# A helical minibinder against ADP-ribosylation factor

The binder covered a broad surface of a plant ADP-ribosylation factor, a small GTPase. That surface ran from the edge of a β-sheet, across adjoining loops, to a short helix bearing leucine, histidine and tyrosine. The 91-residue binder laid its fourth helix along the middle, with its first and third helices on the flanks. All structures here were modelled, and effects on binding were estimated by scoring them, not measured.

Target sequence: MGAIISRFARRFLPKTEVRILMVGLDASGKTTILYKLKLGEIVLTVPTIGFNVETVVYKNISFTVWDVGGQQKIRHLWRHYFQSAHGLIFVVDSNDRRRILEARNELHCILSHIELKDAILLVFANKQDVPDAMPVSEVADKLGLPTLKQRHWYIQSSSATSGRGLYEGLDWLSNNISNKAA

Starting binder sequence: MDEEEERVLREADELAELFSRGIFEEAEERAAELARRLFGEEAYRETYRIIRALRRKRLSPATYGWIMINYIAGLANAWLRRRERERRRRQ

Computed backbone of the complex, before any changes:
């Protein structure tokens, strides 16, 4: 598992800046995925305020977690985060049928930003190790992924706790970012 | 959105612009002052602790700026969530 980010990084020329934004509803597994990357991590904890900015940095590659839920009033600030992002990872809980449509709304809201029009989208259909989890095809349909005709996207089944699917998804992402950056 | 929220979000937006342009000395002090205004003296010290920790990593200016933009948005978001929670308790 500790090799995932170094293998991701080998797809890029030295000194190439690559910035990945990781989003999804709370409890979707974003933080667990970030910890599985295990390299050069910077976890910013502000005890007085009680929030984290969770970022992993390896060479010129950064992954930053952002919690999209409950942030209606700061949506106009999102343009500053988005304008430098090369890839977007959306993490969804495959077992959370109650909130899948909320996840869809957040995903499409994020994707509506012009600054992200060229970002490569990877969706992790996470928590596939749970017996009654939605199949990946159902997750894709309920998130409305087929309607994204002008977006380069992929959906990968994953279990962040075991690490299953993480390498495969990130391999796709790095390949597609590197081809675009050439 | 009330006038105080508008002022905080405008400051956050200005800070994000400064960090994106690499104008770090001004942006860092204003970020710490915003933290003090919103959460008190300890938050000012915590903001500078974070700035110093990030400087030790020798990040590129673009990456440093991007991380600090994320921090500023997190600060504003945490403050807004606290205000919304307080409003709900009074209704």
């Amino acid at each position: 598992m500790g090799a995932i980010i170094s293998r991701f990084a080998r797809r890029f020329l030295p000194k190439t800046e690559v910035r990945i934004l990781m989003v999804g509803l709370d409890a979707s597994g974003k933080t667990t995925i970030l910890y599985k990357l295990k390299l050069g991590e910077i976890v910013l904890t502000v005890p007085t305020i009680g929030f984290n900015v969770e970022t992993v940095v390896y060479k010129n590659i950064s992954f930053t977690v952002w919690d999209v839920g409950g942030q209606q009033k700061i949506r106009h600030l999102w343009r500053h985060y988005f304008q430098s992002a090369h890839g977007l990872i959306f993490v969804v809980d495959s077992n959370d049928r109650r909130r899948i449509l909320e996840a869809r709304n957040e995903l499409h809201c994020i994707l509506s930003h012009i600054e992200l029009k060229d970002a490569i989208l990877l969706v992790f259909a996470n928590k596939q190790d749970v017996p009654d989890a939605m199949p990946v095809s159902e997750v894709a349909d309920k998130l409305g992924l087929p309607t994204l005709k002008q977006r380069h996207w992929y959906i990968q089944s994953s279990s962040a706790t075991s690490g299953r699917g993480l390498y495969e998804g990130l391999d796709w992402l790095s390949n597609n970012i590197s081809n675009k950056a050439a | 959105m009330d006038e105080e929220e508008e002022r905080v979000l405008r400051e956050a937006d200005e800070l994000a612009e400064l960090f994106s342009r690499g104008i770090f000395e001004e942006a860092e002090e204003r970020a710490a002052e915003l933290a003090r205004r919103l959460f008190g003296e300890e938050a000012y010290r915590e903001t500078y602790r974070i700035i110093r920790a990030l400087r030790r990593k020798r990040l590129s200016p673009a990456t440093y700026g991007w991380i600090m933009i994320n921090y500023i948005a997190g600060l504003a978001n945490a403050w807004l969530r606290r205000r919304e929670r307080e409003r709900r308790r009074r209704q």

Each variant was made from, and compared with, the best design up to that point, called the parent sequence. Binder residues are given by position, while labels such as Y81 always denote target residues.

## Helix 4 and the centre of the site

The first variant combined A to L at position 62, Y to F at position 71 and A to E at position 73. The alanine at 62 had grazed E17 and R19, the tyrosine had lain against F51 and V53, and the alanine at 73 against W66 and Y81. Predicted binding was essentially unchanged, and the parent sequence was kept. The phenylalanine added V46, the glutamate hydrogen-bonded to Y81, and the leucine remained peripheral. Contacts lost with H76 and Q71 may have offset the gains.

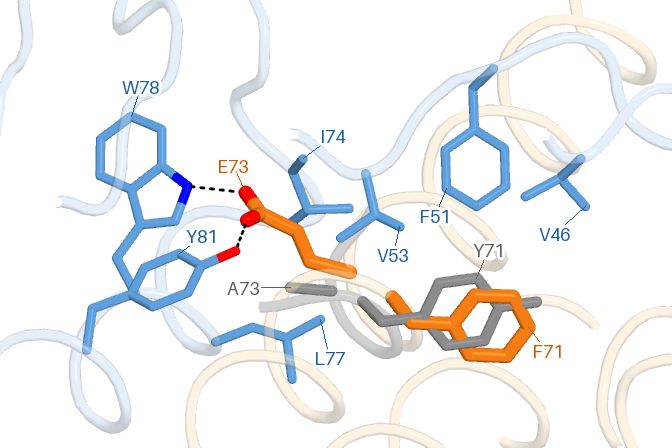
A to E at position 73 and Y to F at position 71 near F51, V53 and Y81, with old side chains gray, new ones orange and target residues blue. Only one of the repeated predictions is pictured each time, with dashes for its possible hydrogen bonds; the description keeps to bonds found in a majority of the models.

Next came T to V at position 63, where the threonine had hydrogen-bonded to E17, and L to I at position 80, which had touched K73. The variant was level with the parent sequence by the score and was set aside. The valine met V57, and the isoleucine stayed on K73. Exchanging a hydrogen bond for a small nonpolar contact was apparently an even trade.

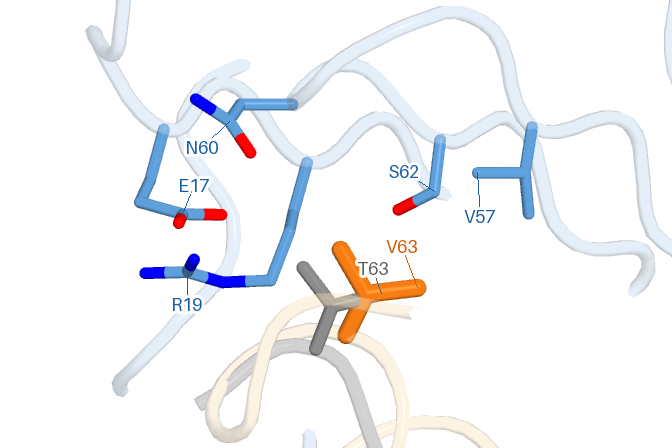
T to V at position 63, with E17, V57 and N60.

Y to E at position 44 was paired with N to D at position 77. The tyrosine had made no lasting contact with the target, while the asparagine had touched Q71 and I74. This was an equivalent predicted binder, so neither change was retained. Position 44 stayed clear of the target, and the aspartate kept only I74, suggesting that neither new charge had found a partner.

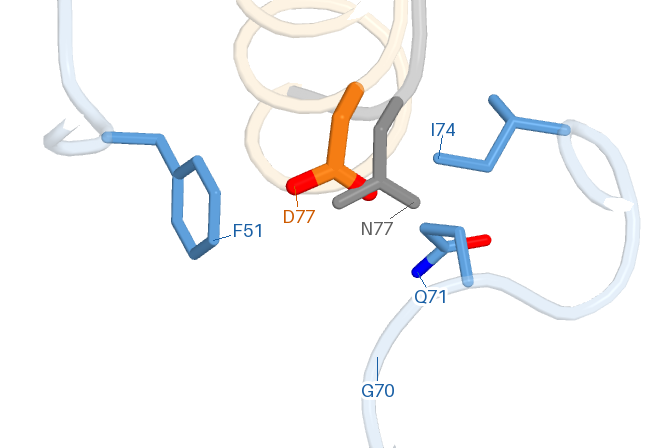
N to D at position 77, beside Q71 and I74.

Another variant carried N to R at position 70, which had rested on T64, and A to R at position 78, which had skimmed I49 and F51. It was predicted to bind about as tightly as the parent sequence, which stayed in place. The arginines hydrogen-bonded to the backbones of V65 and I49, respectively. The cost of ordering and partly desolvating two long, charged side chains may have cancelled those bonds.

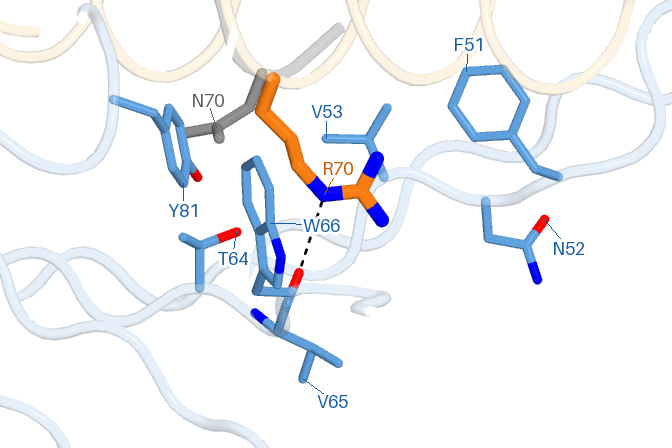
N to R at position 70, among T64, V65, W66 and Y81.

N to D at position 70 was then combined with N to D at position 77, replacing the asparagines that had touched T64 and the Q71 and I74 pair. The variant was superior by the score and became the parent sequence. The aspartate at 70 hydrogen-bonded to the backbones of E54 and T55 and to the hydroxyls of T55 and Y81, while that at 77 touched only I74. A short carboxylate suits such a cluster of donors. Since the change at 77 had already appeared in a neutral variant, position 70 was the likelier source of the gain, though it was never tested alone.

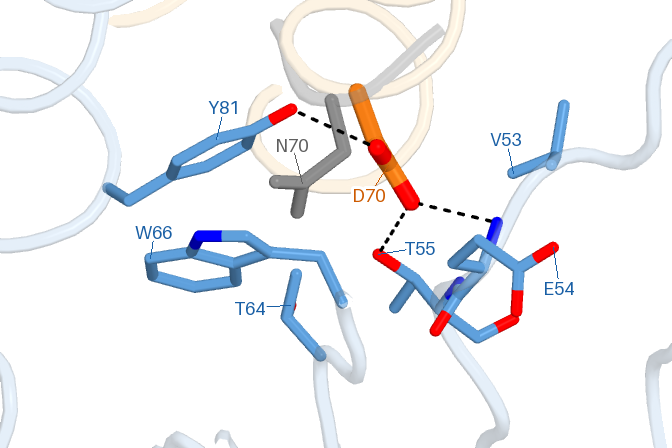
N to D at position 70, with E54, T55 and Y81.

## The flanking helices and their neighbours on helix 4

The next changes were E to L at position 46, R to Y at position 81 and R to E at position 87. The glutamate had lain along V46, P47 and T48, hydrogen-bonding to the last. The arginine at 81 had brushed Q71, and that at 87 had sat near the like charge of K73. The result was a far poorer predicted binder and was discarded. The leucine lost hold of the target, the tyrosine touched I49, and the new glutamate hardly reached K73. Releasing the stretch around T48 plausibly hurt, but the tyrosine could also have been responsible.

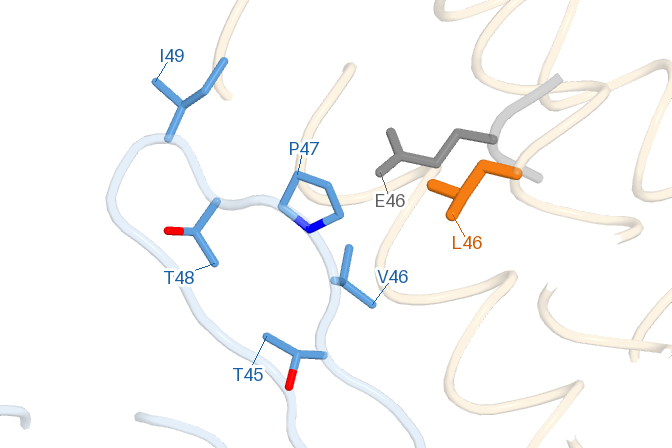
E to L at position 46, opposite V46, P47 and T48.

A to V at position 12 and D to G at position 13 came with I to Q at position 67. Both helix 1 residues had touched L77, and the aspartate had also made a salt bridge with R79 and a hydrogen bond to H80. The isoleucine had contacted I42 and T55. Predicted binding was much weaker, and the variant was dropped. The valine kept L77, but the glycine gave up both polar interactions, and the glutamine retained only T55. Glycine also tends to destabilize helices, so several causes were plausible.

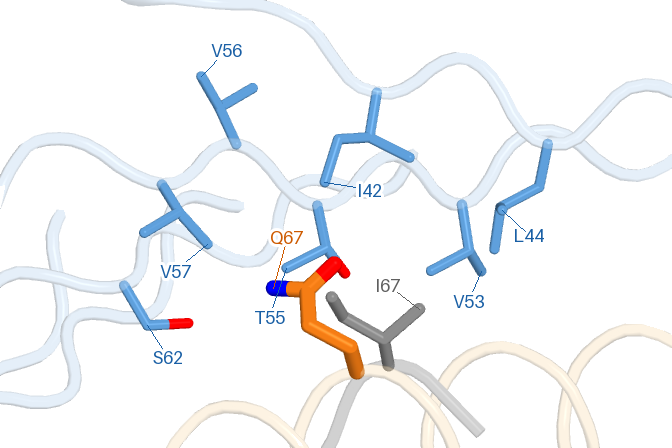
I to Q at position 67, near I42, L44 and T55.

K to R at position 57 was tried with A to L at position 73. The lysine had leaned on I42, and the alanine now only grazed I74, L77 and Y81. This variant was predicted to bind far more tightly, and both changes were carried forward. The arginine added a salt bridge and a backbone hydrogen bond with E41, while the leucine settled against L77 and Y81. Filling that hydrophobic space and pairing charges at the rim were both reasonable explanations, and their shares could not be separated.

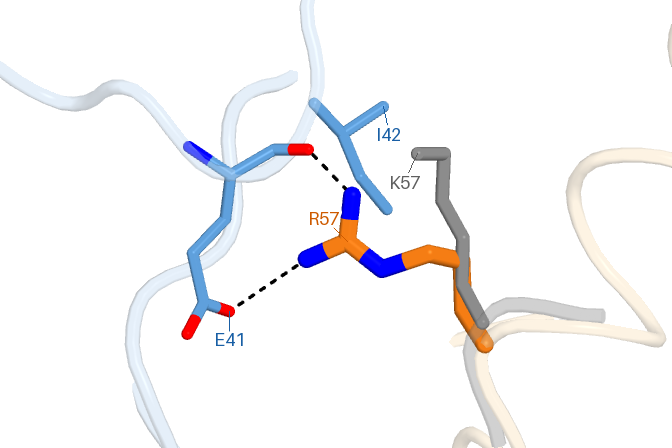
K to R at position 57, with E41 and I42.

The following variant made three changes: E to K at position 17, E to Y at position 46 and L to M at position 73. The old residues had, in order, formed a salt bridge with R79, hydrogen-bonded to T48, and contacted L77 and Y81. It was comparable by the score, leaving the parent sequence unchanged. The lysine faced the like charge of R79, but the tyrosine bonded to the T45 backbone and lay along V46 and P47, and the methionine reached I74 and W78 as well. Gains and losses probably balanced. Unlike leucine, tyrosine kept position 46 engaged with the target.

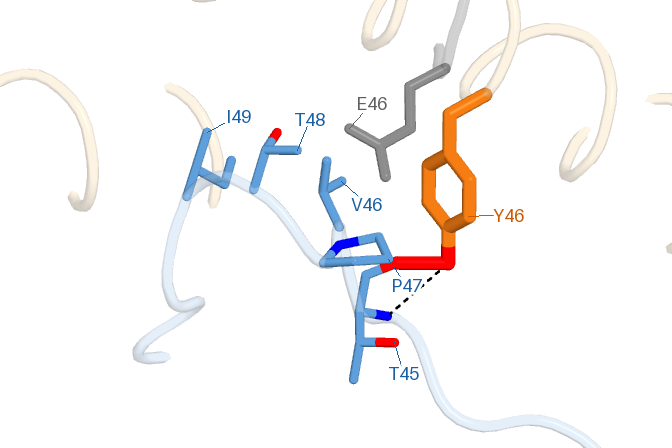
E to Y at position 46, along T45, V46 and P47.

## The edge near E17 and the loops around G50 and Q71

A to L at position 62, T to I at position 63 and L to E at position 75 were introduced together. The alanine had been out of regular contact, the threonine had bonded to E17 and touched V57, and the leucine had covered I49 and F51. The variant was a better predicted binder and replaced the parent sequence. The new leucine reached E17, the isoleucine spanned E17, V57 and N60, and the glutamate kept I49. Fuller coverage of the sheet edge may have helped, but the binder also shifted on the target, losing hydrogen bonds to T48 and E41, so no single change could be credited.

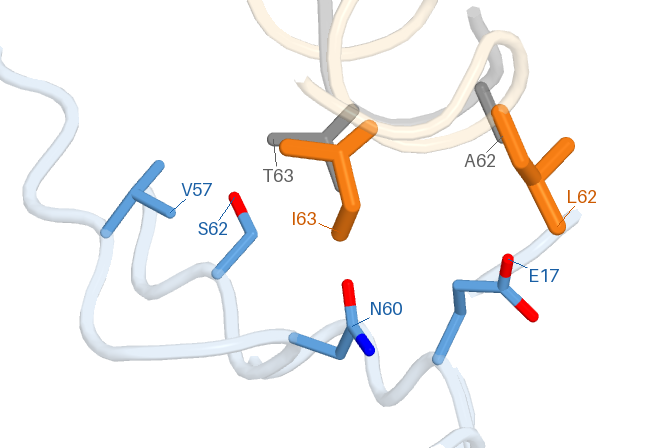
T to I at position 63 and A to L at position 62, near E17, V57 and N60.

Then came L to D at position 54, which had rested against L44, and A to S at position 78, which had lightly touched G50 and N52. The variant was far inferior by the score and was rejected. Neither new residue held a contact, and the binder also lost its contacts with I49 and V46 from positions 39 and 67 and a backbone bond to N52. Putting a charge opposite the nonpolar L44 may have loosened this whole flank, although the serine could have contributed.

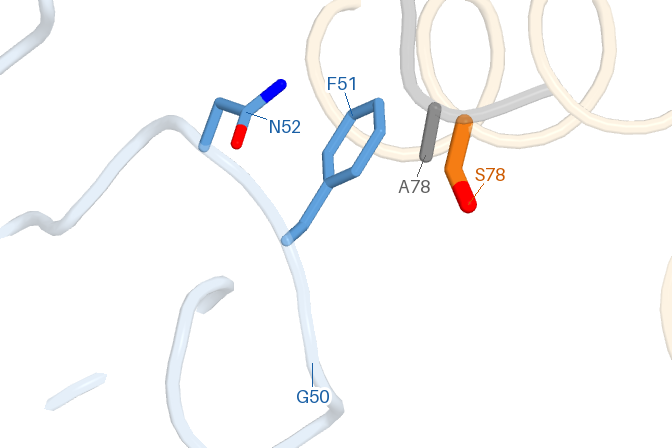
A to S at position 78, beside G50, F51 and N52.

S to N at position 20, S to R at position 60 and I to S at position 63 formed the next set. The first serine had just reached Q83, the second had hydrogen-bonded to E17, and the isoleucine had contacted E17, V57 and N60. This was a much poorer predicted binder and went no further. The model could not place it reliably on the target, so its contacts offered no explanation. Disturbing two neighbouring supports at E17 was one possible cause.

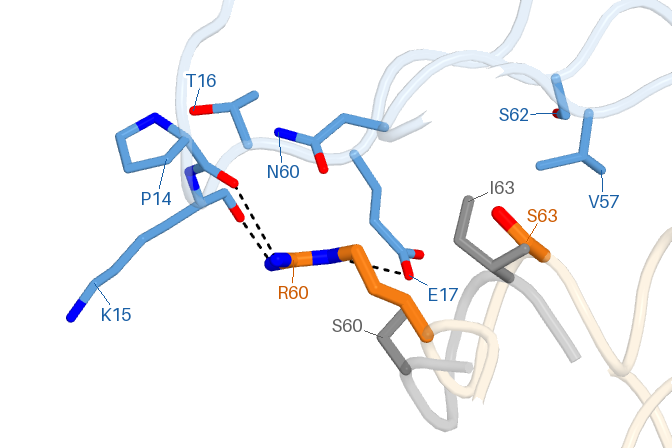
I to S at position 63 and S to R at position 60, near E17, V57 and N60.

A to M at position 16 accompanied D to S at position 77. The alanine had sat against H80, and the aspartate, by now hydrogen-bonded to N52, had also touched I74. The variant was predicted to bind more weakly and was not kept. The methionine reached L77 as well as H80, while the serine bonded to Q71 in place of N52. Positions 9 and 69 lost L77 and H80, respectively, hinting that the methionine displaced existing contacts, though losing the N52 bond may have mattered too.

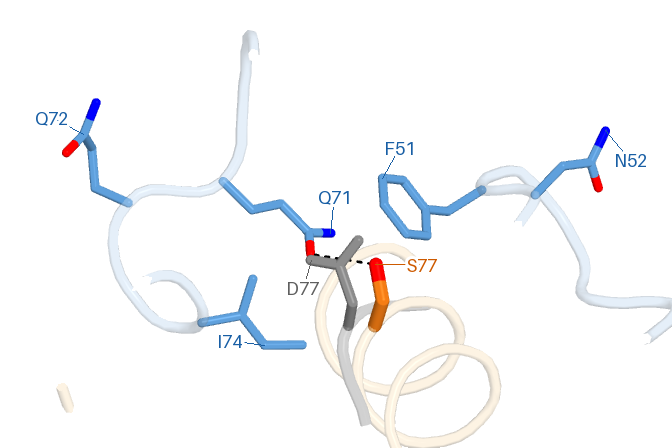
D to S at position 77, with N52, Q71 and I74.

F to L at position 39 was combined with R to Y at position 81. The phenylalanine had touched I49, and the arginine had only skirted Q72. The pair proved inferior by the score, and the parent sequence stood. Neither replacement kept a contact, and the backbone bond from position 74 to N52 disappeared. Leucine was perhaps too short to reach I49, but tyrosine at 81 had now appeared in two weaker predicted binders and was also suspect.

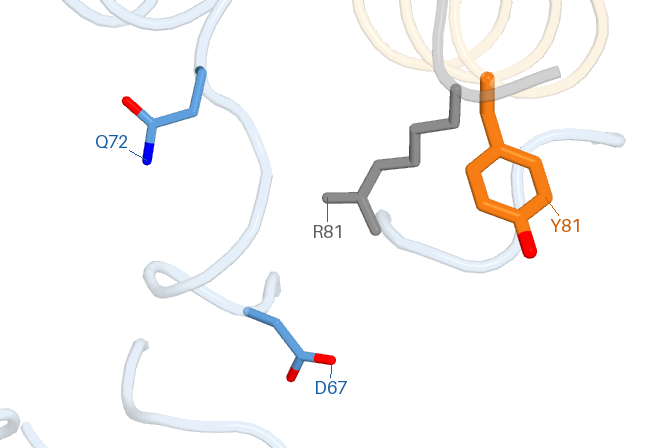
R to Y at position 81, near D67 and Q72.

## Along the length of helix 4

L to F at position 73 and L to V at position 80 replaced leucines that had contacted L77 and Y81, and K73 and I74, respectively. Predicted binding fell sharply, so both leucines stayed. The phenylalanine added H80, but position 69 lost that residue and the aspartate at 70 lost its contact with Y81. The valine no longer reached I74. A rigid ring may have crowded a space that accepted flexible methionine, while valine was shorter and less suited to a helix.

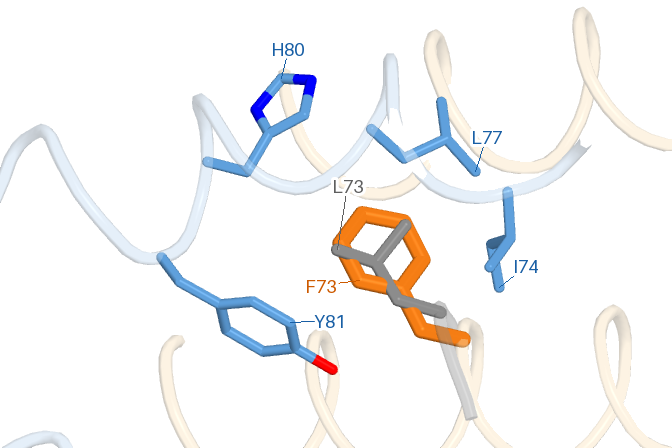
L to F at position 73, among L77, H80 and Y81.

I to Q at position 50, which had no persistent contact, was paired with L to A at position 62, which had touched E17. The variant was predicted to bind about equally well and was not adopted. The glutamine stayed off the target, and the alanine still met E17. This suggested that the leucine at 62 had contributed little to the earlier gain.

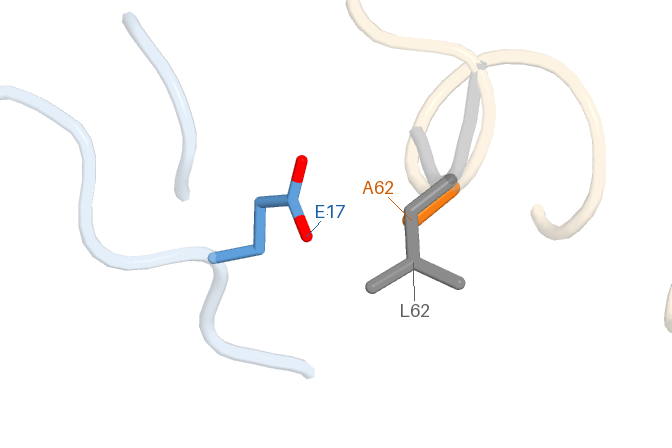
L to A at position 62, beside E17.

I to N at position 63 came with L to Y at position 80. The isoleucine had bridged E17, V57 and N60, and the leucine had touched K73 and I74. The outcome was a poorer predicted binder, and the parent sequence was retained. The asparagine hydrogen-bonded to N60 but left V57, the tyrosine lost I74, and the salt bridge from position 5 to K73 broke. The new hydrogen bonds apparently did not repay these losses.

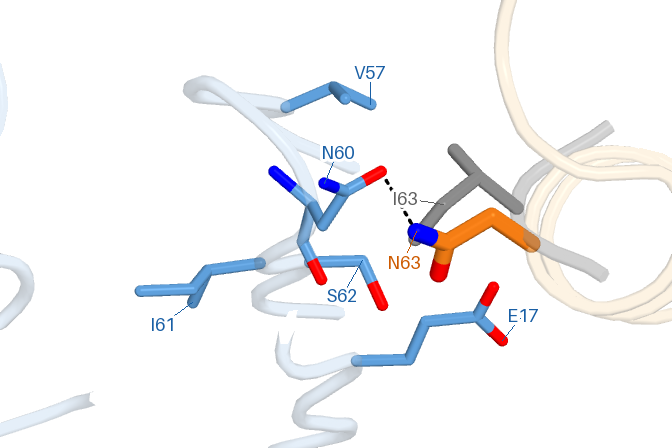
I to N at position 63, with E17, V57 and N60.

## What the surface asks of a binder

The best design carried arginine at 57, leucine at 62 and 73, isoleucine at 63, aspartate at 70 and 77, and glutamate at 75. It was far superior to the starting design by the score, and its interface was modelled with confidence.

Final binder sequence: MDEEEERVLREADELAELFSRGIFEEAEERAAELARRLFGEEAYRETYRIIRALRRRRLSPLIYGWIMIDYILGEADAWLRRRERERRRRQ

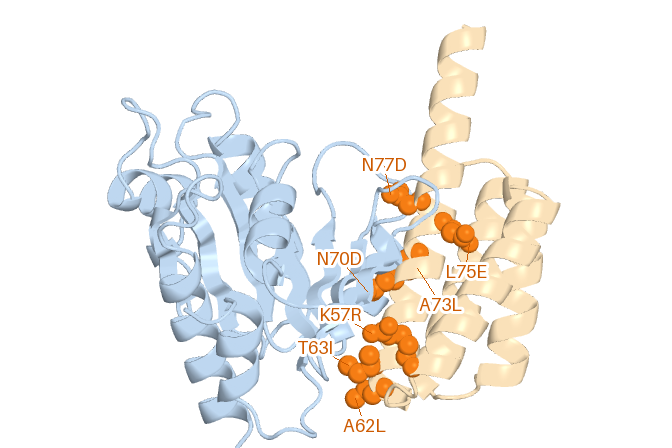
The final complex, with the target pale blue, the binder pale orange and side chains that differ from the start as orange spheres.

Because changes always came in groups, preferences at single positions remained inferences. The predictions favored a polar centre, with aspartate at 70 finally bonded to T55 and T64 and paired with R19, and aspartate at 77 bonded to N52. Around it they favored aliphatic side chains: leucine or perhaps methionine at 73 for L77 and Y81, isoleucine at 63 and 67 for V57, and leucine at 80 for K73 and I74. Tryptophan at 66, never varied, lay across E17, V18 and R19.

On the flanks, the favored design had leucine at 54 and arginine at 57 against L44, phenylalanine at 39 against I49, serine at 60 bonded to E17, and aspartate at 13 engaging R79 and H80. Positions 44, 50 and 62 appeared tolerant. The predictions argued against variants with a charge at 54, glycine at 13, serine or asparagine at 63, phenylalanine at 73 or tyrosine at 81, and against giving up contact with L44, I49 or V57 at the edges of the site.